The target is a CENP-V/GFA domain-containing protein from Alphaproteobacteria.

Target sequence: MMIRGRCHCGAQRFSAPAPDSVTECDCSICSRRGGLWAYYDPAEVTLETTPETLAAYQWGDRMMTFHHCQTCGCSVFNDAPAWTREDGVDMPARIILNARLFEDFDLAAAPVRRIDGRSPPPLAS

Starting minibinder sequence: QEVIERRAIAHQLISLLTDEDFRELYENGGELSLRAKFEGQPYDIEIIREEDGDFRVFLRRRR

Modelled complex:
């Protein structure tokens, strides 16, 4: 079912299905921002943002956009573009929500997947 | 045949690479080559792992 989330001041809001797991990444941006990421097809997410205070940040390849609230500083969501792999691997566009912002979601009980940007990710068993 | 060099972080690459691709980057001398299109433009893409945990991405547009 759809659950709601918001930044601290409430200017940036979203709703999406409750995630089955969250992702923690330790790359140079994520280790400083501290988000817990939930990945969605864009069609699954309703964004109710205030554009005047929604900031965008891009770095390096500038393909992903990281959004935060200028008023309260919360990391809100990231956009990942689609790529059409010529080997047939499906890499669709995604919206990546900061699951810390979900209301009435038991974040402590959610399974955590870790992406280690400085070491190989662990193999799924 | 202009090559565009970009830096990337692991989080940004998860929109292009699978877990298998990441494993190959860590095992195959820190390099991976692939072909993909972005917004209809075809690229040859070379990805090189850097010691600081970031990546260097080389994009060569194919026509």
């Amino acid at each position: 079912m759809m659950i709601r989330g918001r930044c601290h001041c409430g200017a940036q809001r979203f709703s999406a299905p409750a995630p089955d797991s969250v992702t923690e990444c330790d790359c140079s941006i994520c280790s400083r921002r501290g988000g817990l990421w939930a990945y969605y097809d864009p069609a699954e997410v309703t964004l109710e943002t205030t554009p005047e205070t929604l900031a965008a940040y891009q770095w390096g390849d500038r393909m992903m956009t990281f959004h935060h609230c200028q008023t309260c500083g919360c990391s809100v969501f990231n956009d990942a573009p689609a790529w059409t792999r010529e080997d047939g691997v499906d890499m669709p566009a995604r919206i990546i929500l900061n699951a810390r912002l979900f209301e009435d979601f038991d974040l402590a009980a959610a399974p955590v997947r870790r992406i280690d940007g400085r070491s190989p990710p662990p193999l799924a068993s | 045949q202009e090559v565009i060099e970009r830096r990337a972080i692991a989080h940004q690459l998860i929109s292009l690479l699978t877990d298998e691709d990441f494993r190959e980057l860590y095992e195959n001398g820190g390099e991976l080559s692939l072909r993909a299109k972005f917004e209809g433009q075809p690229y040859d893409i070379e990805i090189i792992r850097e010691e600081d945990g970031d990546f260097r991405v080389f994009l060569r547009r194919r026509r």

All the structures and binding outcomes here come from prediction rather than experiment.

## Round 1: Three aspartates

What happens when the binder gives up three negative charges through Asp19Pro, Asp21Asn and Asp54Ala?

Result: The modelled interface deteriorates sharply. Originally, binder Asp19 and Asp21 form salt bridges with target Arg113 and Arg85, respectively, while binder Asp54 hydrogen-bonds to target Ser28. Losing these pairings may be the cause, though the variant cannot be placed reliably. The starting design remains the running best.

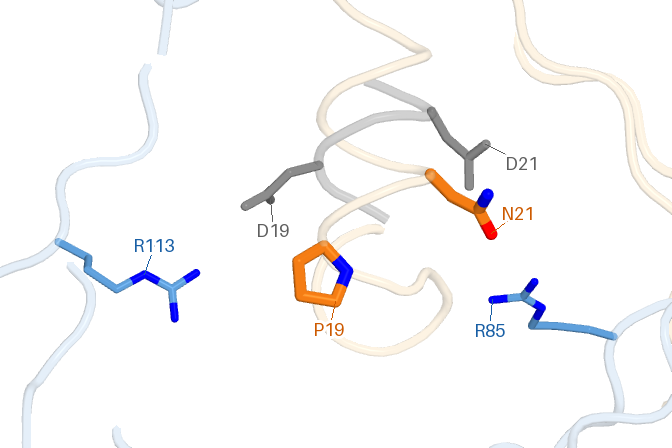
Asp19Pro and Asp21Asn near target Arg85 and Arg113, with old side chains gray, new ones orange and target residues blue. Throughout, dashed lines are the polar contacts of just the one model drawn; the text follows the consensus of the predictions, so the two can differ.

## Round 2: Reshuffling hydrophobic bulk

How does the binder respond to Ala10Phe, Phe38Ile and Val57Ile?

Result: Predicted affinity is lower, and no dependable binding mode emerges. Binder Ala10 grazes target Cys27 and Gly117, where a ring might not fit, and binder Phe38 rests against target Pro81 and Trp83, which may prefer an aromatic partner. Binder Val57 has no lasting target contact.

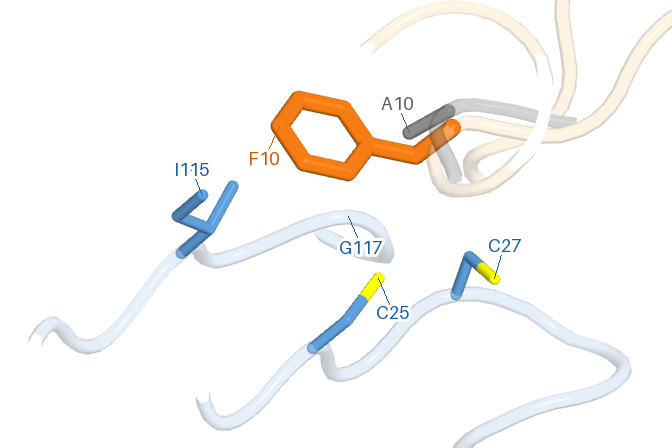
Ala10Phe beside target Cys25, Cys27, Ile115 and Gly117.

## Round 3: Trading charged and nonpolar groups

What do Leu16Asp, Arg23Phe and Asp54Leu do together?

Result: The set is predicted to be deleterious, with the binder's position left uncertain. Binder Leu16 normally lies against target Trp83, probably a poor setting for a carboxylate. The other mutations replace the binder's contact with target Leu123 and its hydrogen-bond partner for target Ser28.

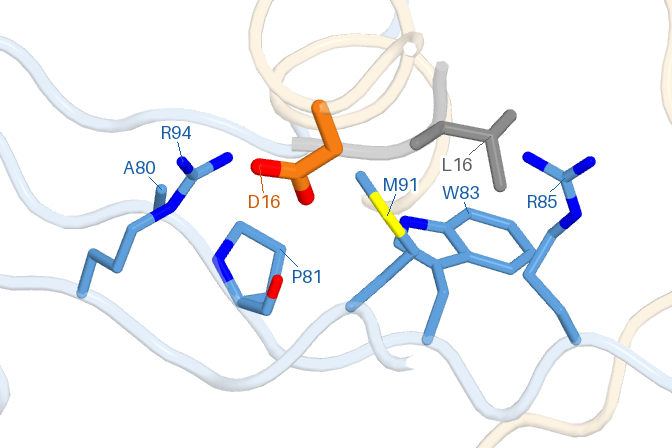
Leu16Asp overlaid on the earlier pose, near target Pro81, Trp83 and Arg85.

## Round 4: Two arginines and a proline

Where do Arg35Lys, Asp54Pro and Arg62Asp take the design?

Result: They are strongly disfavored by the calculation, which finds no convincing complex. In the running best, binder Arg35 and Arg62 both engage target Glu86, the latter through a salt bridge that aspartate could turn into repulsion. Proline also removes the side chain that bonds to target Ser28 and may distort the binder's fourth strand.

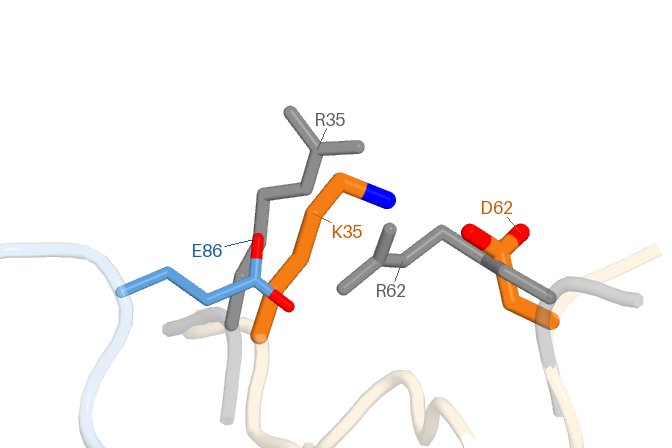
Arg35Lys and Arg62Asp overlaid on the earlier pose, with target Glu86.

## Round 5: Entering the first helix

What comes of combining Ile9Ser, Ala10Leu and Gln12Phe?

Result: The combination is predicted to be neutral and is not kept. Binder Ser9 only brushes target Cys27, Ile29 and Trp59, where isoleucine packed, but binder Leu10 now reaches target Cys25, Cys27, Ile115 and Asp116. Binder Phe12 trades hydrogen bonds to target Trp59 and Asp61 for packing against Asp61, Met63, Met64 and Trp83. The gains and losses plausibly cancel.

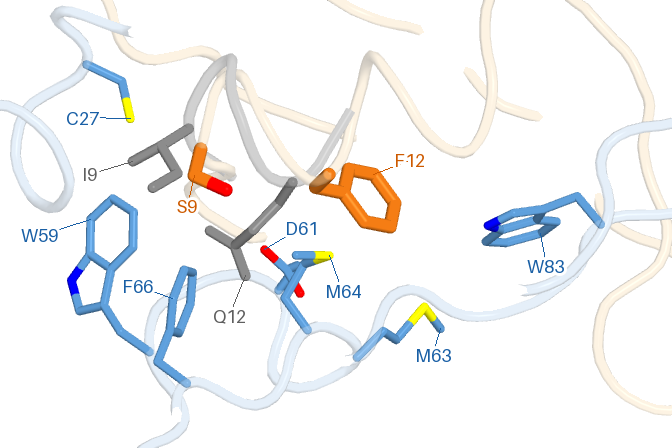
Gln12Phe and Ile9Ser among target Cys27, Trp59, Asp61, Met63, Met64 and Trp83.

## Round 6: Two trims and a charge

How do Ile14Ala, Leu16Arg and Phe38Val fare?

Result: The modelled interface deteriorates. Binder Ala14 scarcely reaches target Tyr39 and Ile115, which isoleucine covered, and binder Val38 keeps target Trp83 but loses Pro81. Binder Arg16 adds a salt bridge to target Asp61, apparently too little to repay the thinner packing.

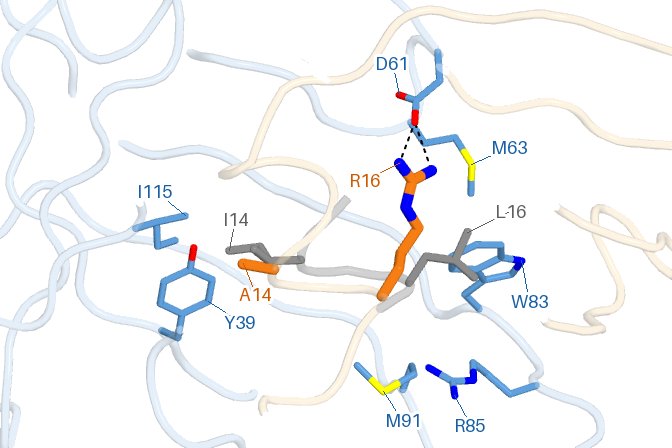
Leu16Arg and Ile14Ala with target Tyr39, Asp61, Trp83 and Ile115.

## Round 7: First helix, second strand

What is the effect of Leu16Gly, Leu34Lys and Arg35Val?

Result: Predicted affinity is much lower, and the variant has no trustworthy placement. The original binder residues line target Trp83, Arg85 and Glu86. Glycine removes a packing side chain and may loosen the helix, while lysine would bring a positive charge close to target Arg85.

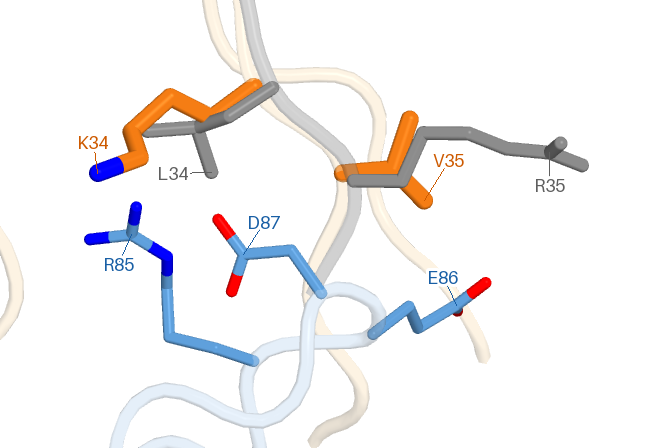
Arg35Val and Leu34Lys overlaid on the earlier pose, by target Arg85, Glu86 and Asp87.

## Round 8: Enlarging the second strand's side chains

What follows from Ala36Thr, Phe38Trp and Arg49Ser?

Result: The trio is computed to be highly unfavorable. Binder Ala36 and Phe38 both sit against target Trp83, so enlarging them may crowd it, although there is no reliable structure to confirm this. Binder Arg49 has only a glancing contact with target Arg118 to lose.

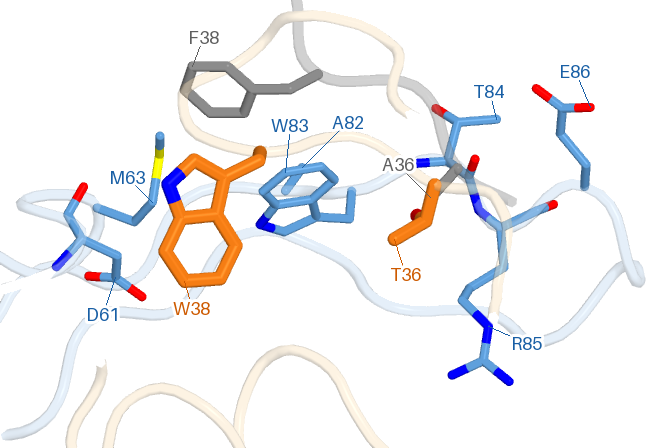
Phe38Trp and Ala36Thr overlaid on the earlier pose, around target Met63, Trp83 and Arg85.

## Round 9: One tyrosine out, another in

How does the design take Ala8Met, Tyr26Asn and Arg35Tyr?

Result: These mutations are predicted to be strongly deleterious, leaving the binding mode unresolved. Binder Tyr26 lies along target Ser119, Pro120 and Pro121 and hydrogen-bonds to the backbone of Asp116, a reach asparagine probably lacks. The other changes could disturb packing at target Asp61 and Glu86.

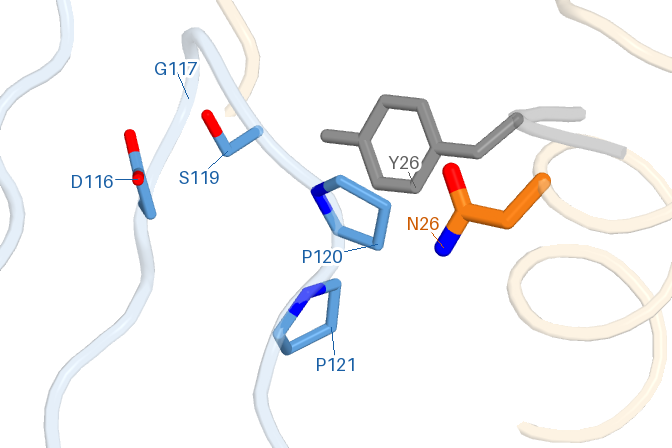
Tyr26Asn overlaid on the earlier pose, alongside target Asp116, Ser119, Pro120 and Pro121.

## Round 10: The first strand and a hydroxyl

What happens with Arg6Val, Ile9Asn and Phe38Tyr?

Result: The modelled interface improves, and this variant becomes the running best. Binder Tyr38 retains target Pro81 and Trp83 and adds Met63, suggesting that a modestly extended ring suits this nonpolar patch. Binder Val6 still meets target Asp61, while binder Asn9 holds target Cys27 and Trp59 but loses Ile29. The mutations arrive together, so none can claim the gain alone.

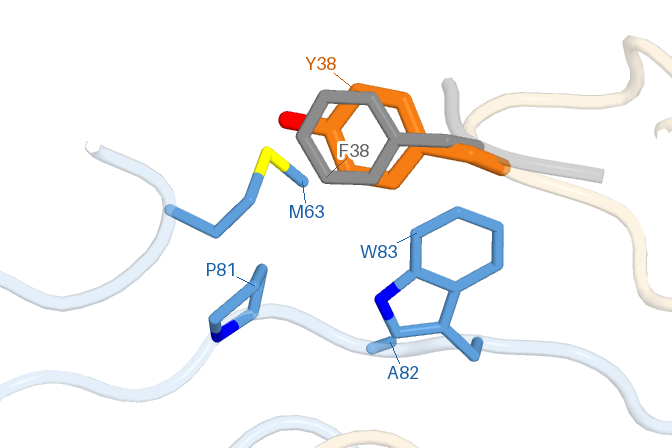
Phe38Tyr with target Met63, Pro81, Ala82 and Trp83.

## Round 11: Arginine for a ring

On this new background, what do Asn9Gln, Phe22Leu and Tyr38Arg do?

Result: They are disfavored by the calculation. Binder Arg38 forms a salt bridge with target Asp61 but also approaches the like charge of target Arg62. Binder Gln9 loses target Trp59, and nearby hydrogen bonds to the backbone of target Trp59 and Asp61 disappear. Those costs seem to outweigh binder Leu22's new contact with target Pro121.

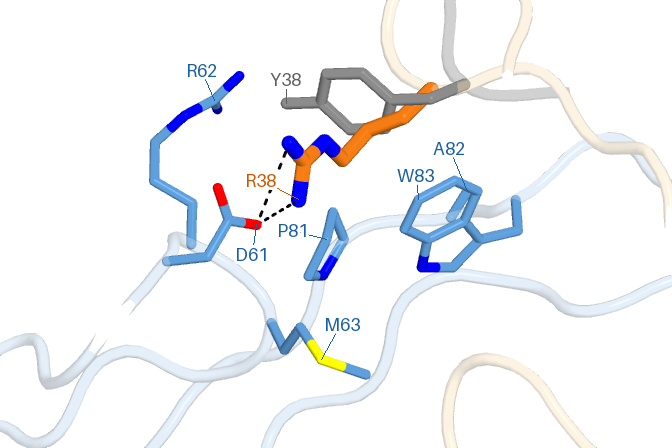
Tyr38Arg near target Asp61, Arg62, Pro81 and Trp83.

## Round 12: Charges near the helix end

What do Ser15Asp, Leu17Arg and Lys37Gln bring?

Result: Predicted affinity is far lower, with no credible docking arrangement. In the running best, binder Ser15 touches target Pro81 and binder Leu17 skims target Arg85 and Met91, so the new charges may be awkward to bury. Binder Lys37 bonds to target Thr84 through its backbone, which glutamine could in principle preserve.

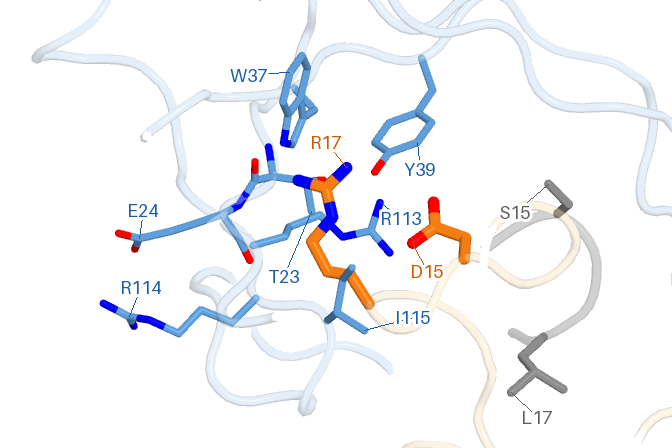
Ser15Asp and Leu17Arg overlaid on the earlier pose, with target Glu24, Trp37, Tyr39 and Arg113.

## Round 13: Branched side chains and a ring

How do Asn9Thr, Ile14Val and Arg49Tyr change the picture?

Result: The set is predicted to be beneficial and is carried forward as the running best. Binder Tyr49 lies against target Pro121 and hydrogen-bonds to the backbone of Gly117, where arginine made no stable contact. Binder Thr9 regains target Ile29, perhaps through its methyl group. Binder Val14 keeps only target Tyr39 from isoleucine's wider patch, so it may be a passenger rather than a contributor.

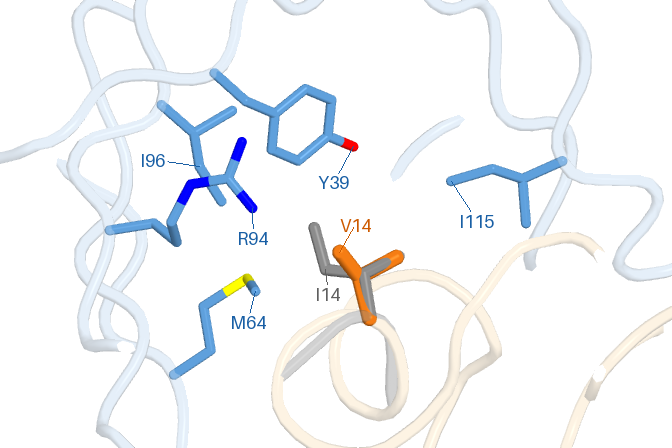
Ile14Val among target Tyr39, Met64, Arg94, Ile96 and Ile115.

## Round 14: Along the first helix

What if the binder receives Ala10Phe, His11Arg and Ser15Asn?

Result: The modelled interface deteriorates severely, and the binder's placement becomes unreliable. Binder His11 nestles among target Cys25, Cys30, Trp37 and Met64, hydrogen-bonding to Trp37 and Tyr39. A long, charged arginine is unlikely to copy that fit. Ala10Phe, also present in round 2, may share the blame.

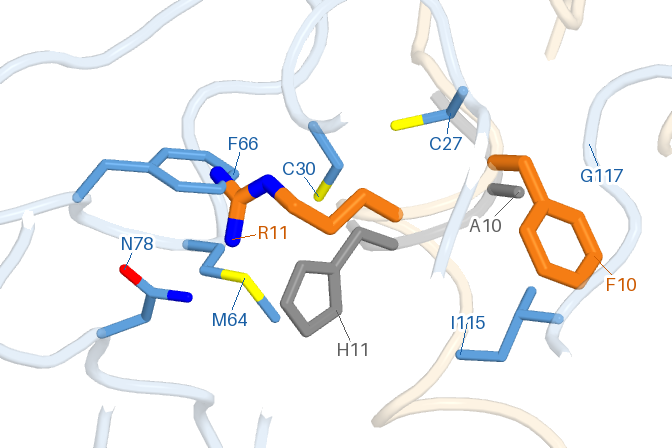
His11Arg and Ala10Phe overlaid on the earlier pose, near target Cys27, Cys30, Met64 and Ile115.

## Round 15: Revisiting three positions

Where do Thr9Asn, Val14Met and Tyr49Arg leave the design?

Result: The change is computed to be unfavorable. Binder Asn9 again lacks target Ile29, and binder Arg49 gives up target Gly117 and Pro121. Binder Met14 adds target Ile115, apparently without making up the difference. This supports a role for threonine, tyrosine or both in round 13's gain.

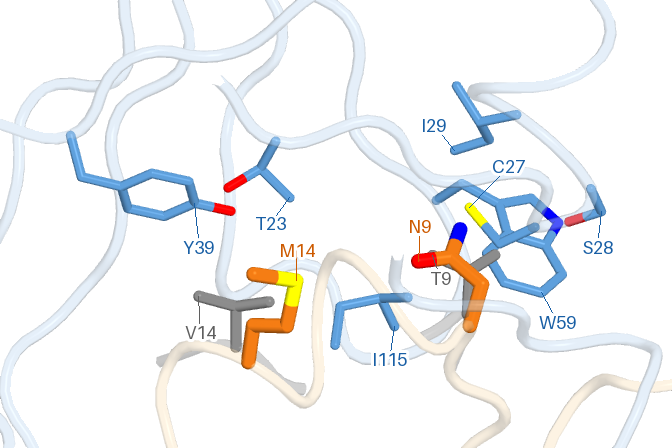
Thr9Asn and Val14Met with target Cys27, Ile29, Tyr39, Trp59 and Ile115.

## Round 16: A glutamine and two isoleucines

What is the verdict on Thr9Gln, Gln12Ile and Thr18Ile?

Result: They are heavily disfavored by the calculation. Binder Gln9 lets go of target Cys27, Ile29 and Trp59, and binder Ile12 cannot make glutamine's hydrogen bonds to target Trp59 and Asp61. Its new packing against target Met63 and Met64, and that of binder Ile18 against target Val89, seems a poor substitute.

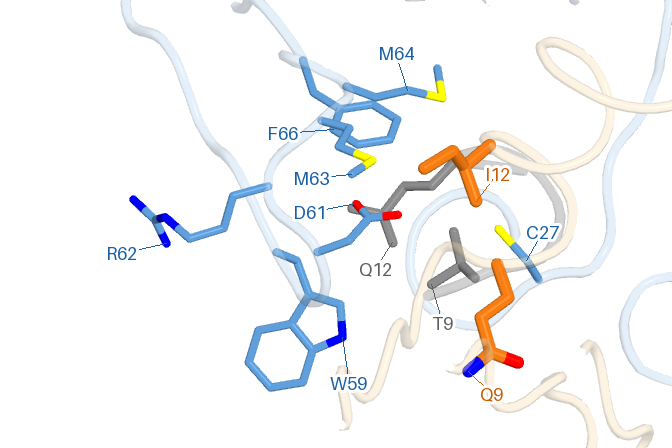
Gln12Ile and Thr9Gln beside target Cys27, Trp59, Asp61, Met63 and Met64.

## Round 17: Exchanging rings

How does the binder handle His11Trp, Tyr38Met and Arg62His?

Result: Predicted affinity is sharply lower, and no well-defined complex forms in the model. Tryptophan may be too large for the site occupied by binder His11. Methionine removes the ring facing target Pro81 and Trp83, and a mostly uncharged histidine is unlikely to sustain the salt bridge to target Glu86.

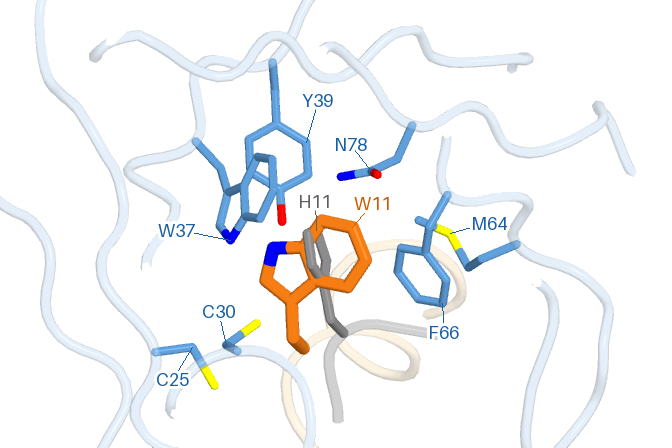
His11Trp amid target Cys25, Cys30, Trp37, Tyr39 and Met64.

## Round 18: Shorter side chains

What do Glu27Asp, Lys37Thr and Tyr43Val change?

Result: The combination is computed to be very unfavorable. Binder position 27 stays clear of the target, binder Thr37 keeps the backbone bond to target Thr84, and binder Val43 loses only a faint touch on target Trp83. Elsewhere, binder Leu34 and Tyr38 slip off target Arg85 and Pro81, while binder His11 gains contacts. These shifts do not readily explain so large a drop.

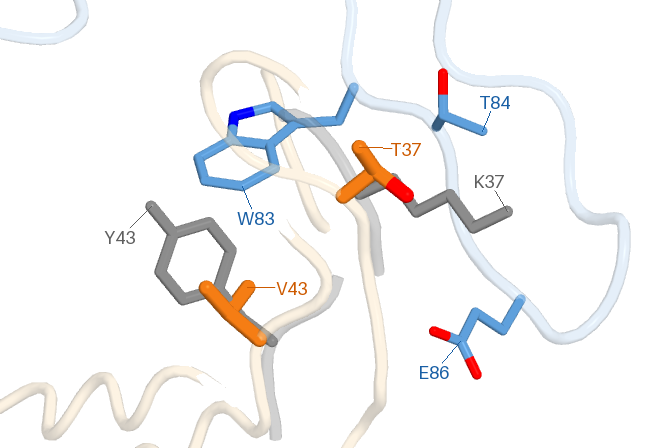
Lys37Thr and Tyr43Val near target Trp83, Thr84 and Glu86.

## Round 19: Aromatics for polar residues

What happens under Thr9Trp, Gln12Tyr and Tyr49Leu?

Result: The modelled interface deteriorates greatly, and the binder shifts on the target. Binder Trp9 moves to target Met63, Met64, Trp83 and Met91, and binder Tyr12 to target Tyr39, Ala80 and Arg94, perhaps because their former sites cannot hold both rings. Binder His11 loses target Cys30 and Trp37, and binder Leu49 touches target Gly117 without tyrosine's hydrogen bond.

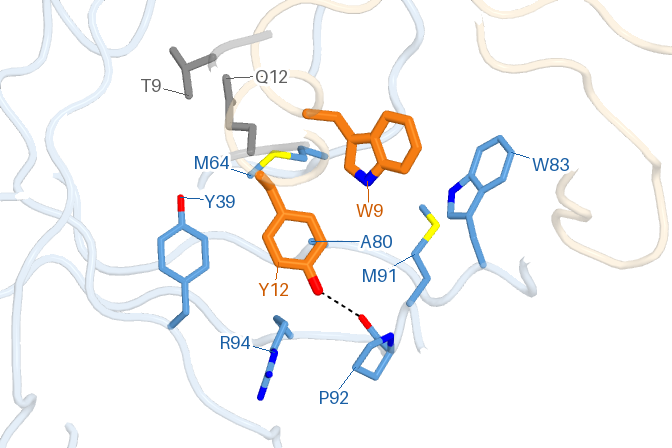
Gln12Tyr and Thr9Trp with target Tyr39, Met64, Trp83, Met91 and Arg94, the old binder overlaid on the new pose.

## What the target wants

The overall best is the round 13 design, which carries Arg6Val, Ile9Thr, Ile14Val, Phe38Tyr and Arg49Tyr relative to the start. Its predicted affinity is far higher than the starting design's, and its interface is modelled with confidence.

Final sequence: QEVIEVRATAHQLVSLLTDEDFRELYENGGELSLRAKYEGQPYDIEIIYEEDGDFRVFLRRRR

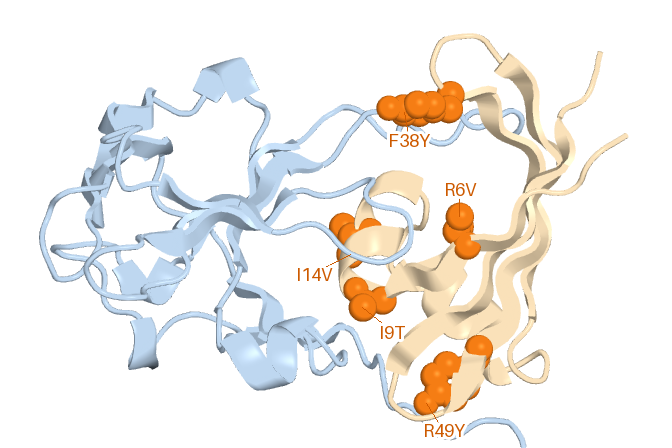
The whole final complex, with the target pale blue, the binder pale orange and side chains that differ from the start as orange spheres.

Because every round changes several residues, the preferences of single positions are inferences. Around the binder's first helix, the predictions favor compact side chains that mix packing with hydrogen bonding. These are His11 against target Cys25, Cys30, Trp37 and Tyr39, threonine at binder position 9 against target Cys27, Ile29 and Trp59, and binder Gln12 bonding to target Trp59 and Asp61. Phenylalanine at position 12 is tolerated in one combination.

Around target Trp83, the predictions favor a nonpolar cradle of binder Leu16, Ala36, Ile45 and a six-membered aromatic ring at position 38, here tyrosine. Binder Tyr26 and Tyr49 suit the target's loop from Asp116 to Pro121, each offering a ring for packing and a hydrogen bond to its backbone. The favored design also keeps backbone pairing from binder positions 7, 35 and 37, along with salt bridges from binder Asp21 and Arg62 to target Arg85 and Glu86.

The predictions disfavor combinations that enlarge binder His11, put phenylalanine at position 10, put glutamine or tryptophan at position 9, or add charge at positions 15, 16 or 38. They likewise favor preserving the existing salt bridges over trading a well-packed side chain for a new one.